The target is a bacterial TIR domain-containing protein.

Target sequence: MSSNEMKNVFISHFGKDDDSVQSLKKMLKSNGCILRNSSIDSTKPNDAKNPKYIEGLLRNGIRWAGSTVVLIGPETHKRKWVDWEIEQANKHGKPIIGVFIQGAKDSDIPENFQKYGDALVGWNSGKIIDAINGNCNDFVSTDGKPWKSKYSIERSTC

Starting nanobody (the binder), numbered sequentially like the target: QVQLVESGGGLVQAGGSLRLSCAASRSTITLYTMGWYRQAPGKQRELVADISPFGSTKYADSVKGRFTIARDNAKNTAYLQMNSLKPEDTAVYYCNAIDELHSGEELWGQGTQVTVSS

A model of the two together, with the target as the first chain:
Amino acid sequence: MSSNEMKNVFISHFGKDDDSVQSLKKMLKSNGCILRNSSIDSTKPNDAKNPKYIEGLLRNGIRWAGSTVVLIGPETHKRKWVDWEIEQANKHGKPIIGVFIQGAKDSDIPENFQKYGDALVGWNSGKIIDAINGNCNDFVSTDGKPWKSKYSIERSTC
Amino acid sequence: QVQLVESGGGLVQAGGSLRLSCAASRSTITLYTMGWYRQAPGKQRELVADISPFGSTKYADSVKGRFTIARDNAKNTAYLQMNSLKPEDTAVYYCNAIDELHSGEELWGQGTQVTVSS
């Protein structure tokens, strides 16, 4: 009987990318990593219409989680909820891991992820699990090569 | 079936003001990011301003200090106050609403013409 590792995460994503949230959970579970997601997704909907209540809920989820996982798909860089969640994760000292999903381009990487992201990986269970565990500092573009962003000069000391 | 209805466009002299409104019908958009885009003839559609459900705003550099985006969630409406208008502000202005949190649904209005004469 193999033991499963439980990880408390906040999965920051554009609502349209919910299928990728569910696929990530399945892929990591198949590889011995069960994600407990504290963000809102299709398995944890919330009917509240009050923005301050939703902000509080999401902020508490970010604080509770050990790390924030950002799914980067088409036009994710334009999503204000995602960008705000990255800023909150940074303010609370949470590791911020980016994962490219199908259809992503380098231009889809959110501004606050470019500033504050700790690891950026492709759709690979081993690398994602390692990044969540703090064992992977990879920062790659969608083609798998080292990440080149407008902030790369500021990060070149590594 | 949510619809966005824009109003407030028209012809105005340079230096004048207009207030655009975008009202949603049939559903609430209180958790949507609301925005205004514009498209001048022969140019690509560009973001003018947007506002998150929690009040965070962004403006195009060309309109900062002259335009103000606001939202009234009780009225299910977003506003664009346009002051100190210039001829280069002439464009069709489109309201946009995006449910970033849940469905990812993106809604567009039909557009309203703003013409600024010199």
């Amino acid at each position: 009987m193999s033991s499963n590792e439980m990880k408390n995460v906040f999965i920051s994503h554009f609502g349209k990318d919910d299928d990728s949230v569910q696929s990530l959970k399945k892929m990591l579970k198949s590889n011995g990593c069960i994600l407990r997601n504290s963000s809102i997704d299709s398995t944890k909907p919330n009917d509240a219409k009050n923005p301050k209540y939703i902000e509080g809920l999401l902020r508490n989820g970010i604080r509770w989680a050990g790390s924030t996982v950002v799914l980067i798909g088409p036009e994710t860089h334009k999503r204000k909820w995602v960008d705000w969640e990255i800023e909150q994760a940074n303010k609370h000292g949470k590791p911020i891991i980016g994962v490219f999903i199908q259809g992503a381009k380098d231009s889809d990487i959110p501004e606050n992820f470019q500033k504050y992201g700790d690891a950026l990986v492709g759709w690979n269970s081993g690398k994602i699990i390692d990044a969540i565990n703090g064992n992977c500092n990879d920062f790659v573009s969608t083609d798998g090569k080292p990440w080149k962003s407008k902030y790369s000069i500021e990060r070149s000391t590594c | 079936q949510v619809q966005l209805v824009e109003s407030g466009g028209g012809l105005v002299q340079a230096g004048g003001s207009l207030r655009l409104s975008c009202a949603a019908s049939r559903s609430t958009i209180t958790l949507y990011t609301m925005g205004w885009y514009r498209q001048a003839p022969g140019k690509q559609r560009e973001l003018v301003a947007d506002i998150s459900p929690f009040g965070s705003t962004k403006y195009a550099d060309s309109v900062k200090g002259r335009f103000t985006i606001a939202r009234d969630n009780a009225k299910n409406t977003a506003y664009l106050q346009m002051n100190s208008l210039k001829p280069e502000d002439t464009a069709v202005y489109y309201c946009n609403a995006i449910d970033e949190l849940h469905s990812g649904e993106e809604l567009w209005g039909q557009g309203t013409q703003v013409t600024v004469s010199s």

All structures and changes in binding described here come from computer predictions rather than laboratory measurements.

## Mutant 1: p.Asp50Pro

The starting nanobody is the current lead. Its Asp50, in CDR2, lies against Lys80 of a target helix and forms a salt bridge with it. The mutation p.Asp50Pro is predicted to destabilize the complex severely, leaving no reliable binding geometry. Proline has no charge to offer the lysine, and its ring may also distort the binder's backbone.

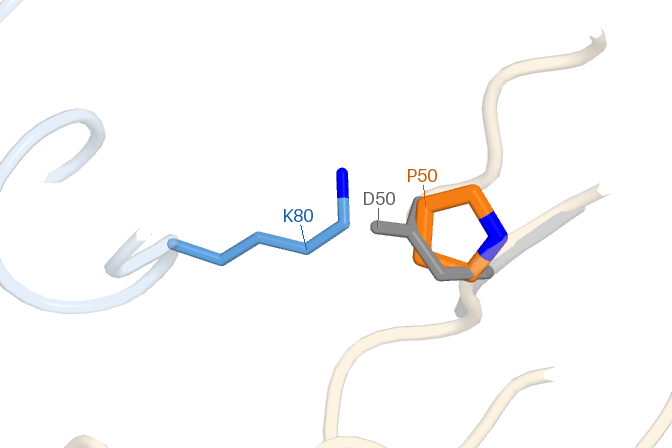
The p.Asp50Pro mutant laid onto the lead's pose near target Lys80, with the old side chain in gray, the new one in orange and target residues in blue. Each close-up shows one of several predicted models, with close polar atoms joined by dashes; only those that persist from model to model count as bonds in the text.

## Mutant 2: p.Asp50Tyr and p.Ser103Tyr

Here p.Asp50Tyr replaces the same aspartate, while p.Ser103Tyr enlarges a CDR3 residue that grazes the target's loop residues Gly15 and Lys16. Together they are predicted to destabilize the complex greatly, and the binder cannot be placed with confidence. The missing charge, crowding at the loop, or both could be responsible.

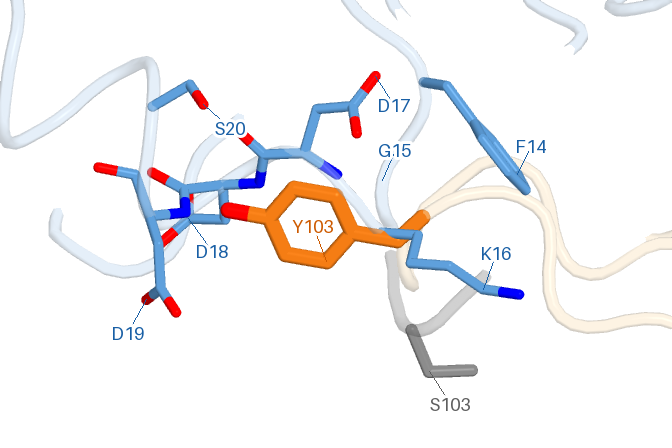
The p.Ser103Tyr mutation, overlaid on the lead's pose beside target Phe14 through Ser20.

## Mutant 3: p.Leu101Phe and p.His102Ile

In CDR3, Leu101 rests against target Ile40 and Trp81, and His102 makes a hydrogen bond to the backbone of target Asn46. Combining p.Leu101Phe with p.His102Ile is predicted to cause a large destabilization, with no dependable arrangement of the two proteins. Phenylalanine may fit poorly in the leucine's space, and isoleucine's side chain cannot form hydrogen bonds, but the two effects cannot be separated.

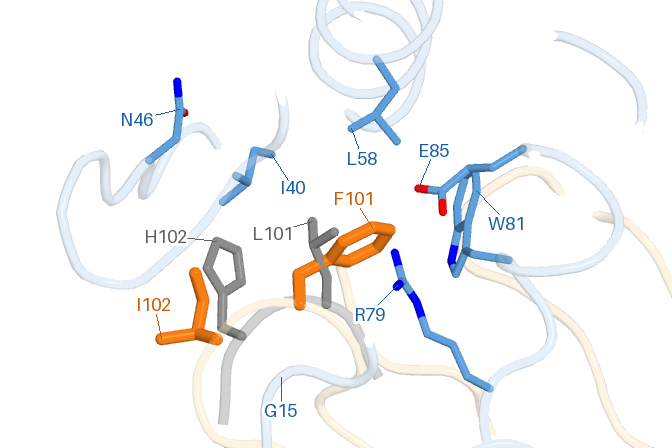
The p.Leu101Phe and p.His102Ile mutations, with target residues including Ile40, Asn46 and Trp81.

## Mutant 4: p.Asp99Ser

The mutation p.Asp99Ser shortens and neutralizes a CDR3 residue that only brushes target Phe14. It is predicted to destabilize the complex sharply, and the binder's position becomes uncertain. So faint a contact does not explain the result. Asp99 may instead help shape CDR3, whose neighbouring Glu100 hydrogen bonds to the backbone of target Gly15, Lys80 and Trp81.

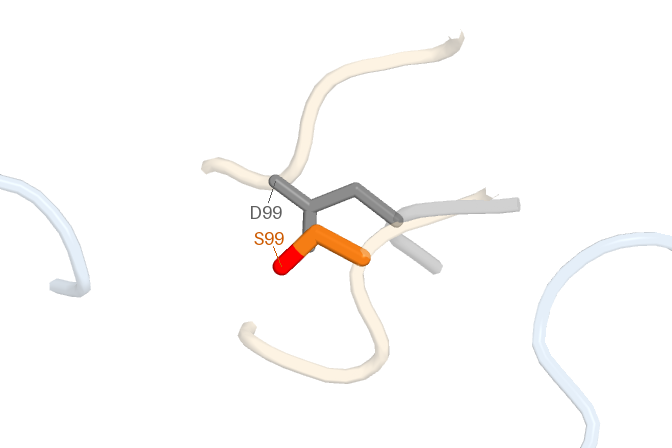
The p.Asp99Ser mutation, with no target residue near enough to be drawn.

## Mutant 5: p.Asp50Trp

With p.Asp50Trp, a large aromatic ring replaces the salt-bridge partner of target Lys80. The complex is predicted to be destabilized.

Trp50 still touches Lys80, but without the charge pairing. Elsewhere, binder Phe54 gains contact with target Ile54 and Leu58, and binder Ile98 with target Lys78, while binder Ser52 loses Lys80 and binder Pro53 loses target Pro51. The rearranged packing apparently cannot make up for the salt bridge.

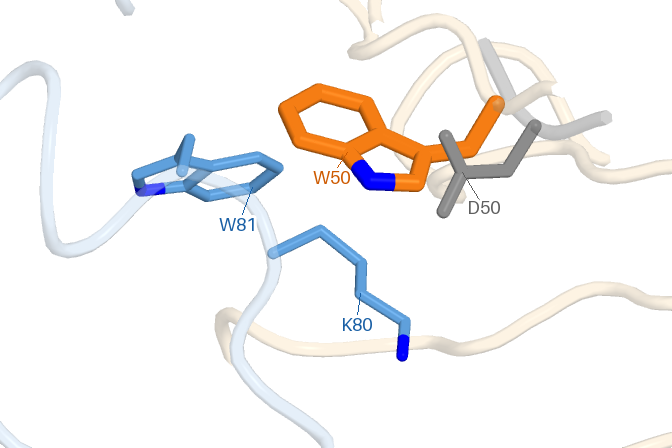
The p.Asp50Trp mutation beside target Lys80 and Trp81.

## Mutant 6: p.Ser56Asp and p.Gly104Ser

This mutant pairs p.Ser56Asp, at a CDR2 position just within reach of target Lys80, with p.Gly104Ser, at a CDR3 position skimming target Phe14, Gly15 and Lys16. A major destabilization is predicted, and no trustworthy model of the complex emerges. These marginal contacts give little explanation. The added charge may be badly placed, or CDR3 may need a backbone conformation that glycine adopts most easily.

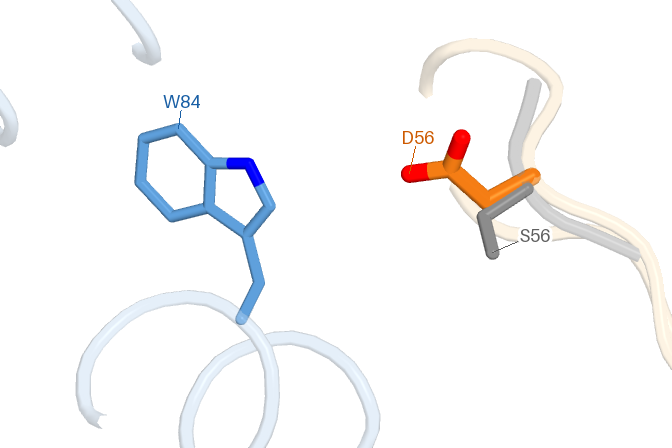
The p.Ser56Asp mutation, superimposed on the lead's pose near target Trp84.

## Mutant 7: p.Ser52Asp

Binder Ser52, in CDR2, sits against target Lys80, and p.Ser52Asp puts a negative charge there. The mutation is predicted to destabilize the complex strongly, leaving the binding mode unresolved. Although an acid beside a lysine looks attractive, Lys80 is already paired with binder Asp50. A second carboxylate may repel the first, or be too large and too costly to strip of water in this space.

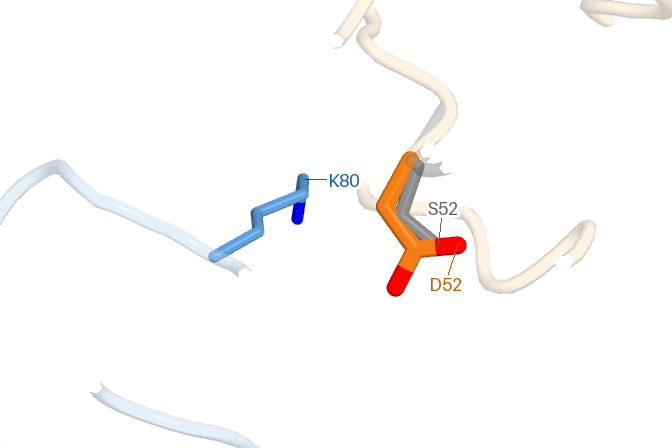
The p.Ser52Asp mutant laid onto the lead's pose, with target Lys80.

## Mutant 8: p.Ser52Glu and p.Ser56Glu

The mutations p.Ser52Glu and p.Ser56Glu place longer acids at both CDR2 serines near target Lys80, the first in direct contact and the second at the fringe. The pair is predicted to be highly destabilizing, and the binder finds no convincing placement. Neither can be blamed alone, but the result agrees with mutant 7 in suggesting that extra bulk and negative charge are poorly accommodated around this lysine.

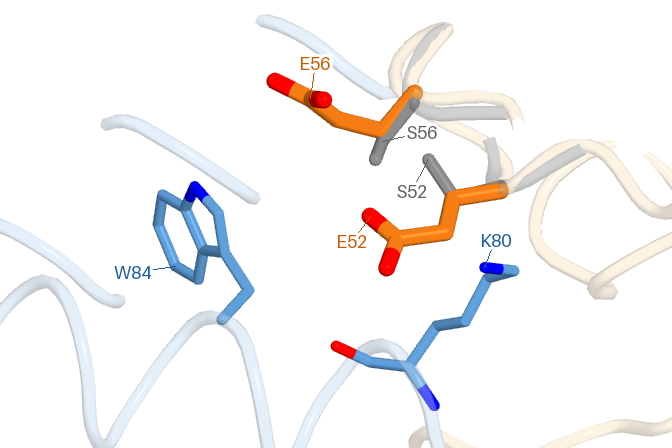
The p.Ser52Glu and p.Ser56Glu mutations, overlaid on the lead's pose near target Lys80 and Trp84.

## Mutant 9: p.Ser52Ala and p.Ser103Thr

Here p.Ser52Ala removes a hydroxyl next to target Lys80, and p.Ser103Thr adds a methyl group at the edge of target Gly15 and Lys16. The combination is predicted to stabilize the complex, and this mutant becomes the current lead, carrying both mutations forward.

Ala52 still lies against Lys80, and Thr103 remains peripheral, so the contacts do not reveal the source of the gain. Alanine may suit the lysine's hydrocarbon stem, or threonine may steady CDR3.

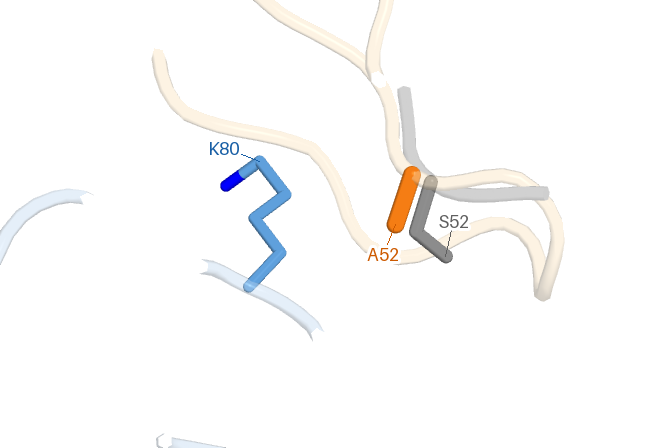
The p.Ser52Ala mutation next to target Lys80.

## Mutant 10: p.Leu31Ile

In CDR1, Leu31 nestles among target Lys49, in a loop, and Pro51 and Ile54, in a helix. A backbone hydrogen bond also links it to target Trp81. Exchanging it for its isomer, p.Leu31Ile, is predicted to destabilize the complex.

Ile31 keeps only the Lys49 contact and loses the hydrogen bond. Binder Thr33 also parts from target Lys80, and binder Glu100 from target Phe14. Isoleucine branches closer to the backbone, so shape probably matters here as well as hydrophobicity.

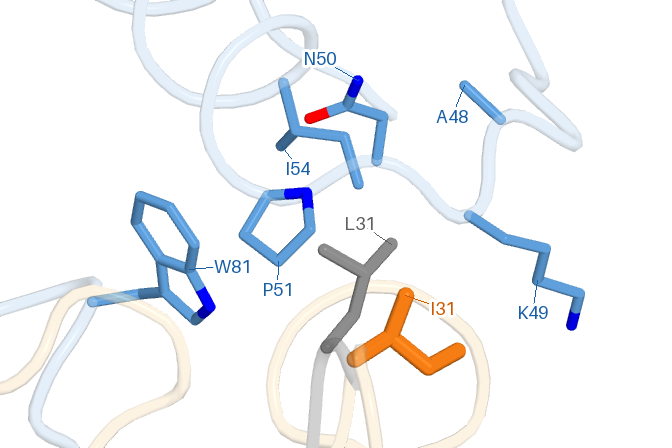
The p.Leu31Ile mutation among target residues including Lys49, Pro51, Ile54 and Trp81.

## Mutant 11: p.Phe54Ser

The ring of Phe54, in CDR2 of the current lead, lies against target Lys80, Trp81 and Trp84. The prediction for p.Phe54Ser is a much less stable complex with no well-defined geometry. A small polar side chain cannot cover the two tryptophans and the lysine stem, so the mutation probably removes an important hydrophobic anchor.

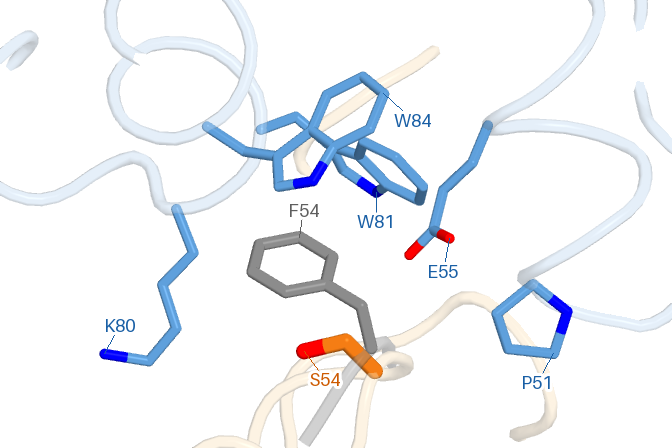
The p.Phe54Ser mutation, with target residues including Lys80, Trp81 and Trp84.

## Mutant 12: p.Leu101Phe and p.Thr103Ser

In the current lead, Leu101 touches target Trp81, and Thr103 grazes target Gly15 and Lys16. Introducing p.Leu101Phe with the reversion p.Thr103Ser is predicted to destabilize the complex greatly, and the binder's placement is unreliable. The starting design accommodates Ser103, and mutant 3 also contains Phe101, so the rigid ring is the likelier cause, although it is never tested alone.

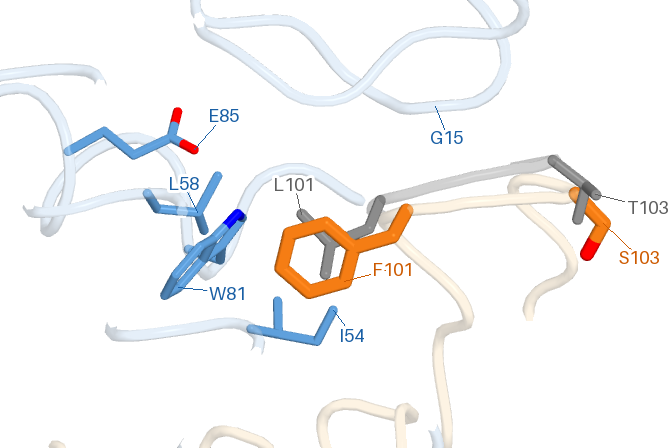
The p.Leu101Phe and p.Thr103Ser mutations, with target residues including Gly15, Ile54, Leu58 and Trp81.

## Mutant 13: p.Asp50Leu and p.Thr103Ser

The mutation p.Asp50Leu swaps the partner of target Lys80 for a similarly shaped but uncharged residue, while p.Thr103Ser restores serine beside target Gly15 and Lys16. A severe destabilization is predicted, without a credible binding arrangement. The reversion may contribute, but proline, tyrosine, tryptophan and leucine at position 50 all lack the negative charge, which points to the salt bridge as the common factor.

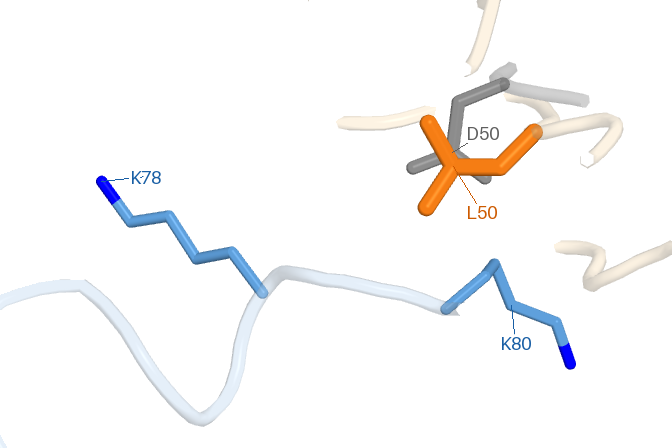
The p.Asp50Leu mutation near target Lys78 and Lys80.

## Mutant 14: p.Leu31Ala

With p.Leu31Ala, the binder side chain that reaches target Lys49, Pro51 and Ile54 shrinks to a methyl group. This is predicted to destabilize the complex far more than slightly: the loss is large, and the binder can no longer be positioned reliably. Alanine is nonpolar but probably too short to fill the site.

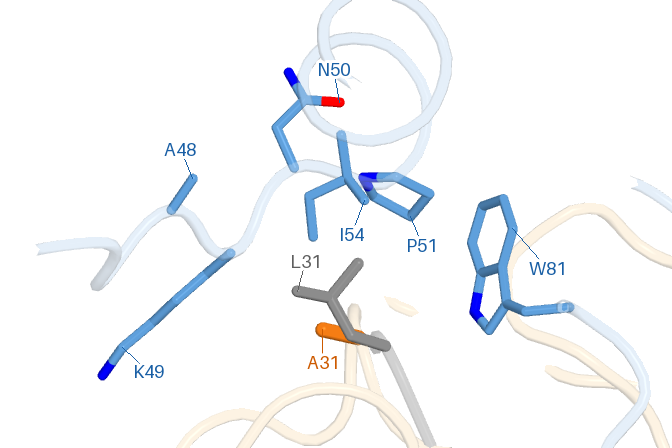
The p.Leu31Ala mutation facing target Ala48 through Pro51, Ile54 and Trp81.

## Mutant 15: p.Leu31Asp

The mutation p.Leu31Asp brings a carboxylate to the leucine's place among target Lys49, Pro51 and Ile54. The complex is predicted to be strongly destabilized, and its geometry is left in doubt. Any attraction to Lys49 is probably outweighed by the lost nonpolar contact and the cost of holding a charge against proline and isoleucine.

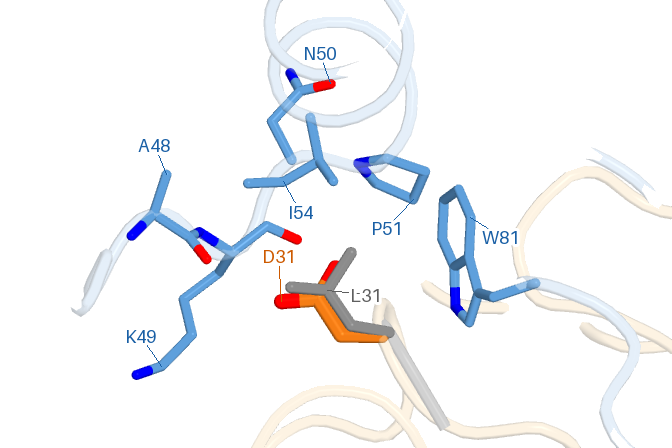
The p.Leu31Asp mutant superimposed on the lead's pose, with target residues including Lys49, Pro51, Ile54 and Trp81.

## Mutant 16: p.Ala52Pro

Binder Ala52 rests against target Lys80, and p.Ala52Pro replaces it with a ring directly before binder Pro53. This is predicted to destabilize the complex greatly.

Pro52 keeps the Lys80 contact, and binder Phe54, Lys58 and Leu101 newly reach target Pro51, Lys80 and Ile40, respectively. However, binder Leu31 loses its backbone hydrogen bond to target Trp81, binder Thr33 loses Lys80, and binder Pro53 loses Pro51. Consecutive prolines may reshape CDR2 enough to shift the binder, so that new contacts come at the expense of better ones.

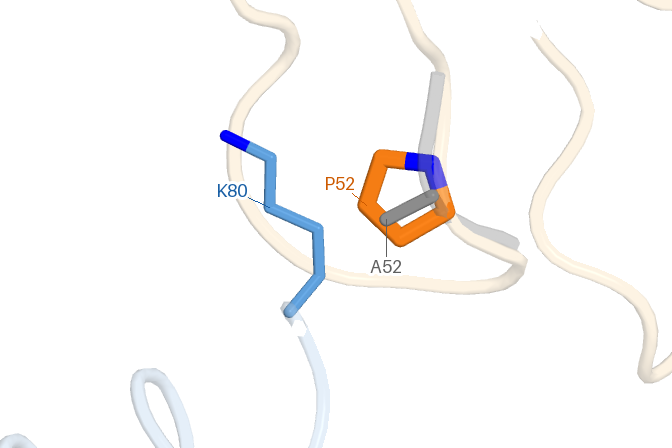
The p.Ala52Pro mutation beside target Lys80.

## Mutant 17: p.Leu31Gly

The mutation p.Leu31Gly deletes the side chain that meets target Lys49, Pro51 and Ile54. A large destabilization is predicted, with no clear binding mode. Glycine could in principle keep the backbone hydrogen bond to target Trp81, but it leaves the site empty and may loosen CDR1. Taken with isoleucine, alanine and aspartate, it suggests that leucine's size, shape and nonpolar character all count.

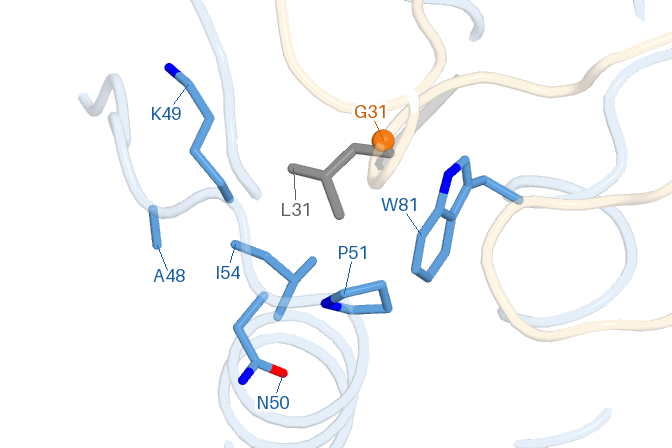
The p.Leu31Gly mutant laid onto the lead's pose, near target Ala48 through Pro51, Ile54 and Trp81.

## Mutant 18: p.Thr28Glu

Binder Thr28, in CDR1, lies alongside target Lys49, and p.Thr28Glu gives it a longer, acidic side chain. The mutation is predicted to stabilize the complex and joins the current lead.

Glu28 keeps the Lys49 contact, although no salt bridge is modelled. A looser electrostatic attraction is a plausible explanation. Unlike Lys80, this lysine has no salt-bridge partner in the starting binder, which may be why it accommodates an added acid at this position.

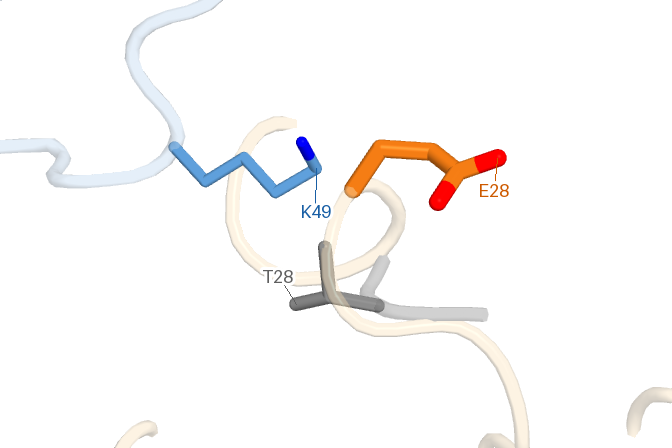
The p.Thr28Glu mutation next to target Lys49.

## What the target favors

The best design overall is mutant 18, which carries p.Thr28Glu, p.Ser52Ala and p.Ser103Thr. Its complex is predicted to be much more stable than the starting one, although confidence in the modelled interface is only moderate.

Final nanobody sequence: QVQLVESGGGLVQAGGSLRLSCAASRSEITLYTMGWYRQAPGKQRELVADIAPFGSTKYADSVKGRFTIARDNAKNTAYLQMNSLKPEDTAVYYCNAIDELHTGEELWGQGTQVTVSS

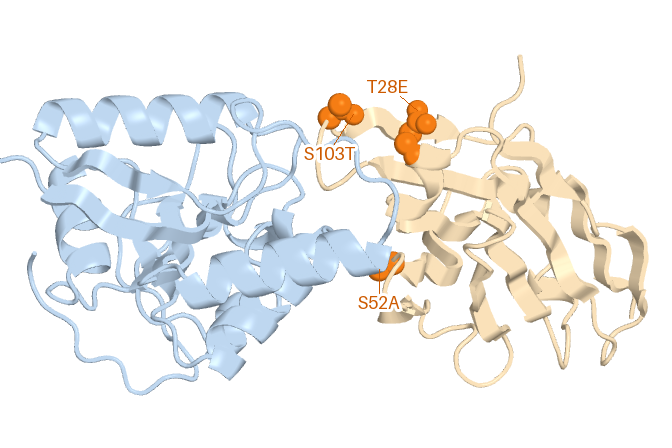
The whole final complex, with the target in pale blue, the binder in pale orange and the side chains that differ from the start as orange spheres.

The predictions favor a binder built around target Lys80 and Trp81. Lys80 is best served by an aspartate at binder position 50 and a small, uncharged neighbour at 52. The nonpolar surfaces call for leucine at binder position 31, against target Pro51 and Ile54, and a large hydrophobic residue such as phenylalanine at 54, against target Trp81 and Trp84. At target Lys49, glutamate at binder position 28 is preferred to threonine.

In CDR3, the predictions support keeping Asp99 and, less directly, Leu101 and Gly104. Binder Glu100 ties this loop to the target's backbone, although its importance is untested, and Thr103 is favored only in combination with Ala52. The changes to avoid are removing the charge at binder position 50, putting an acid or proline at 52, shrinking or reshaping Leu31, trading Phe54 for a small polar residue and, probably, adding aromatic bulk at 101.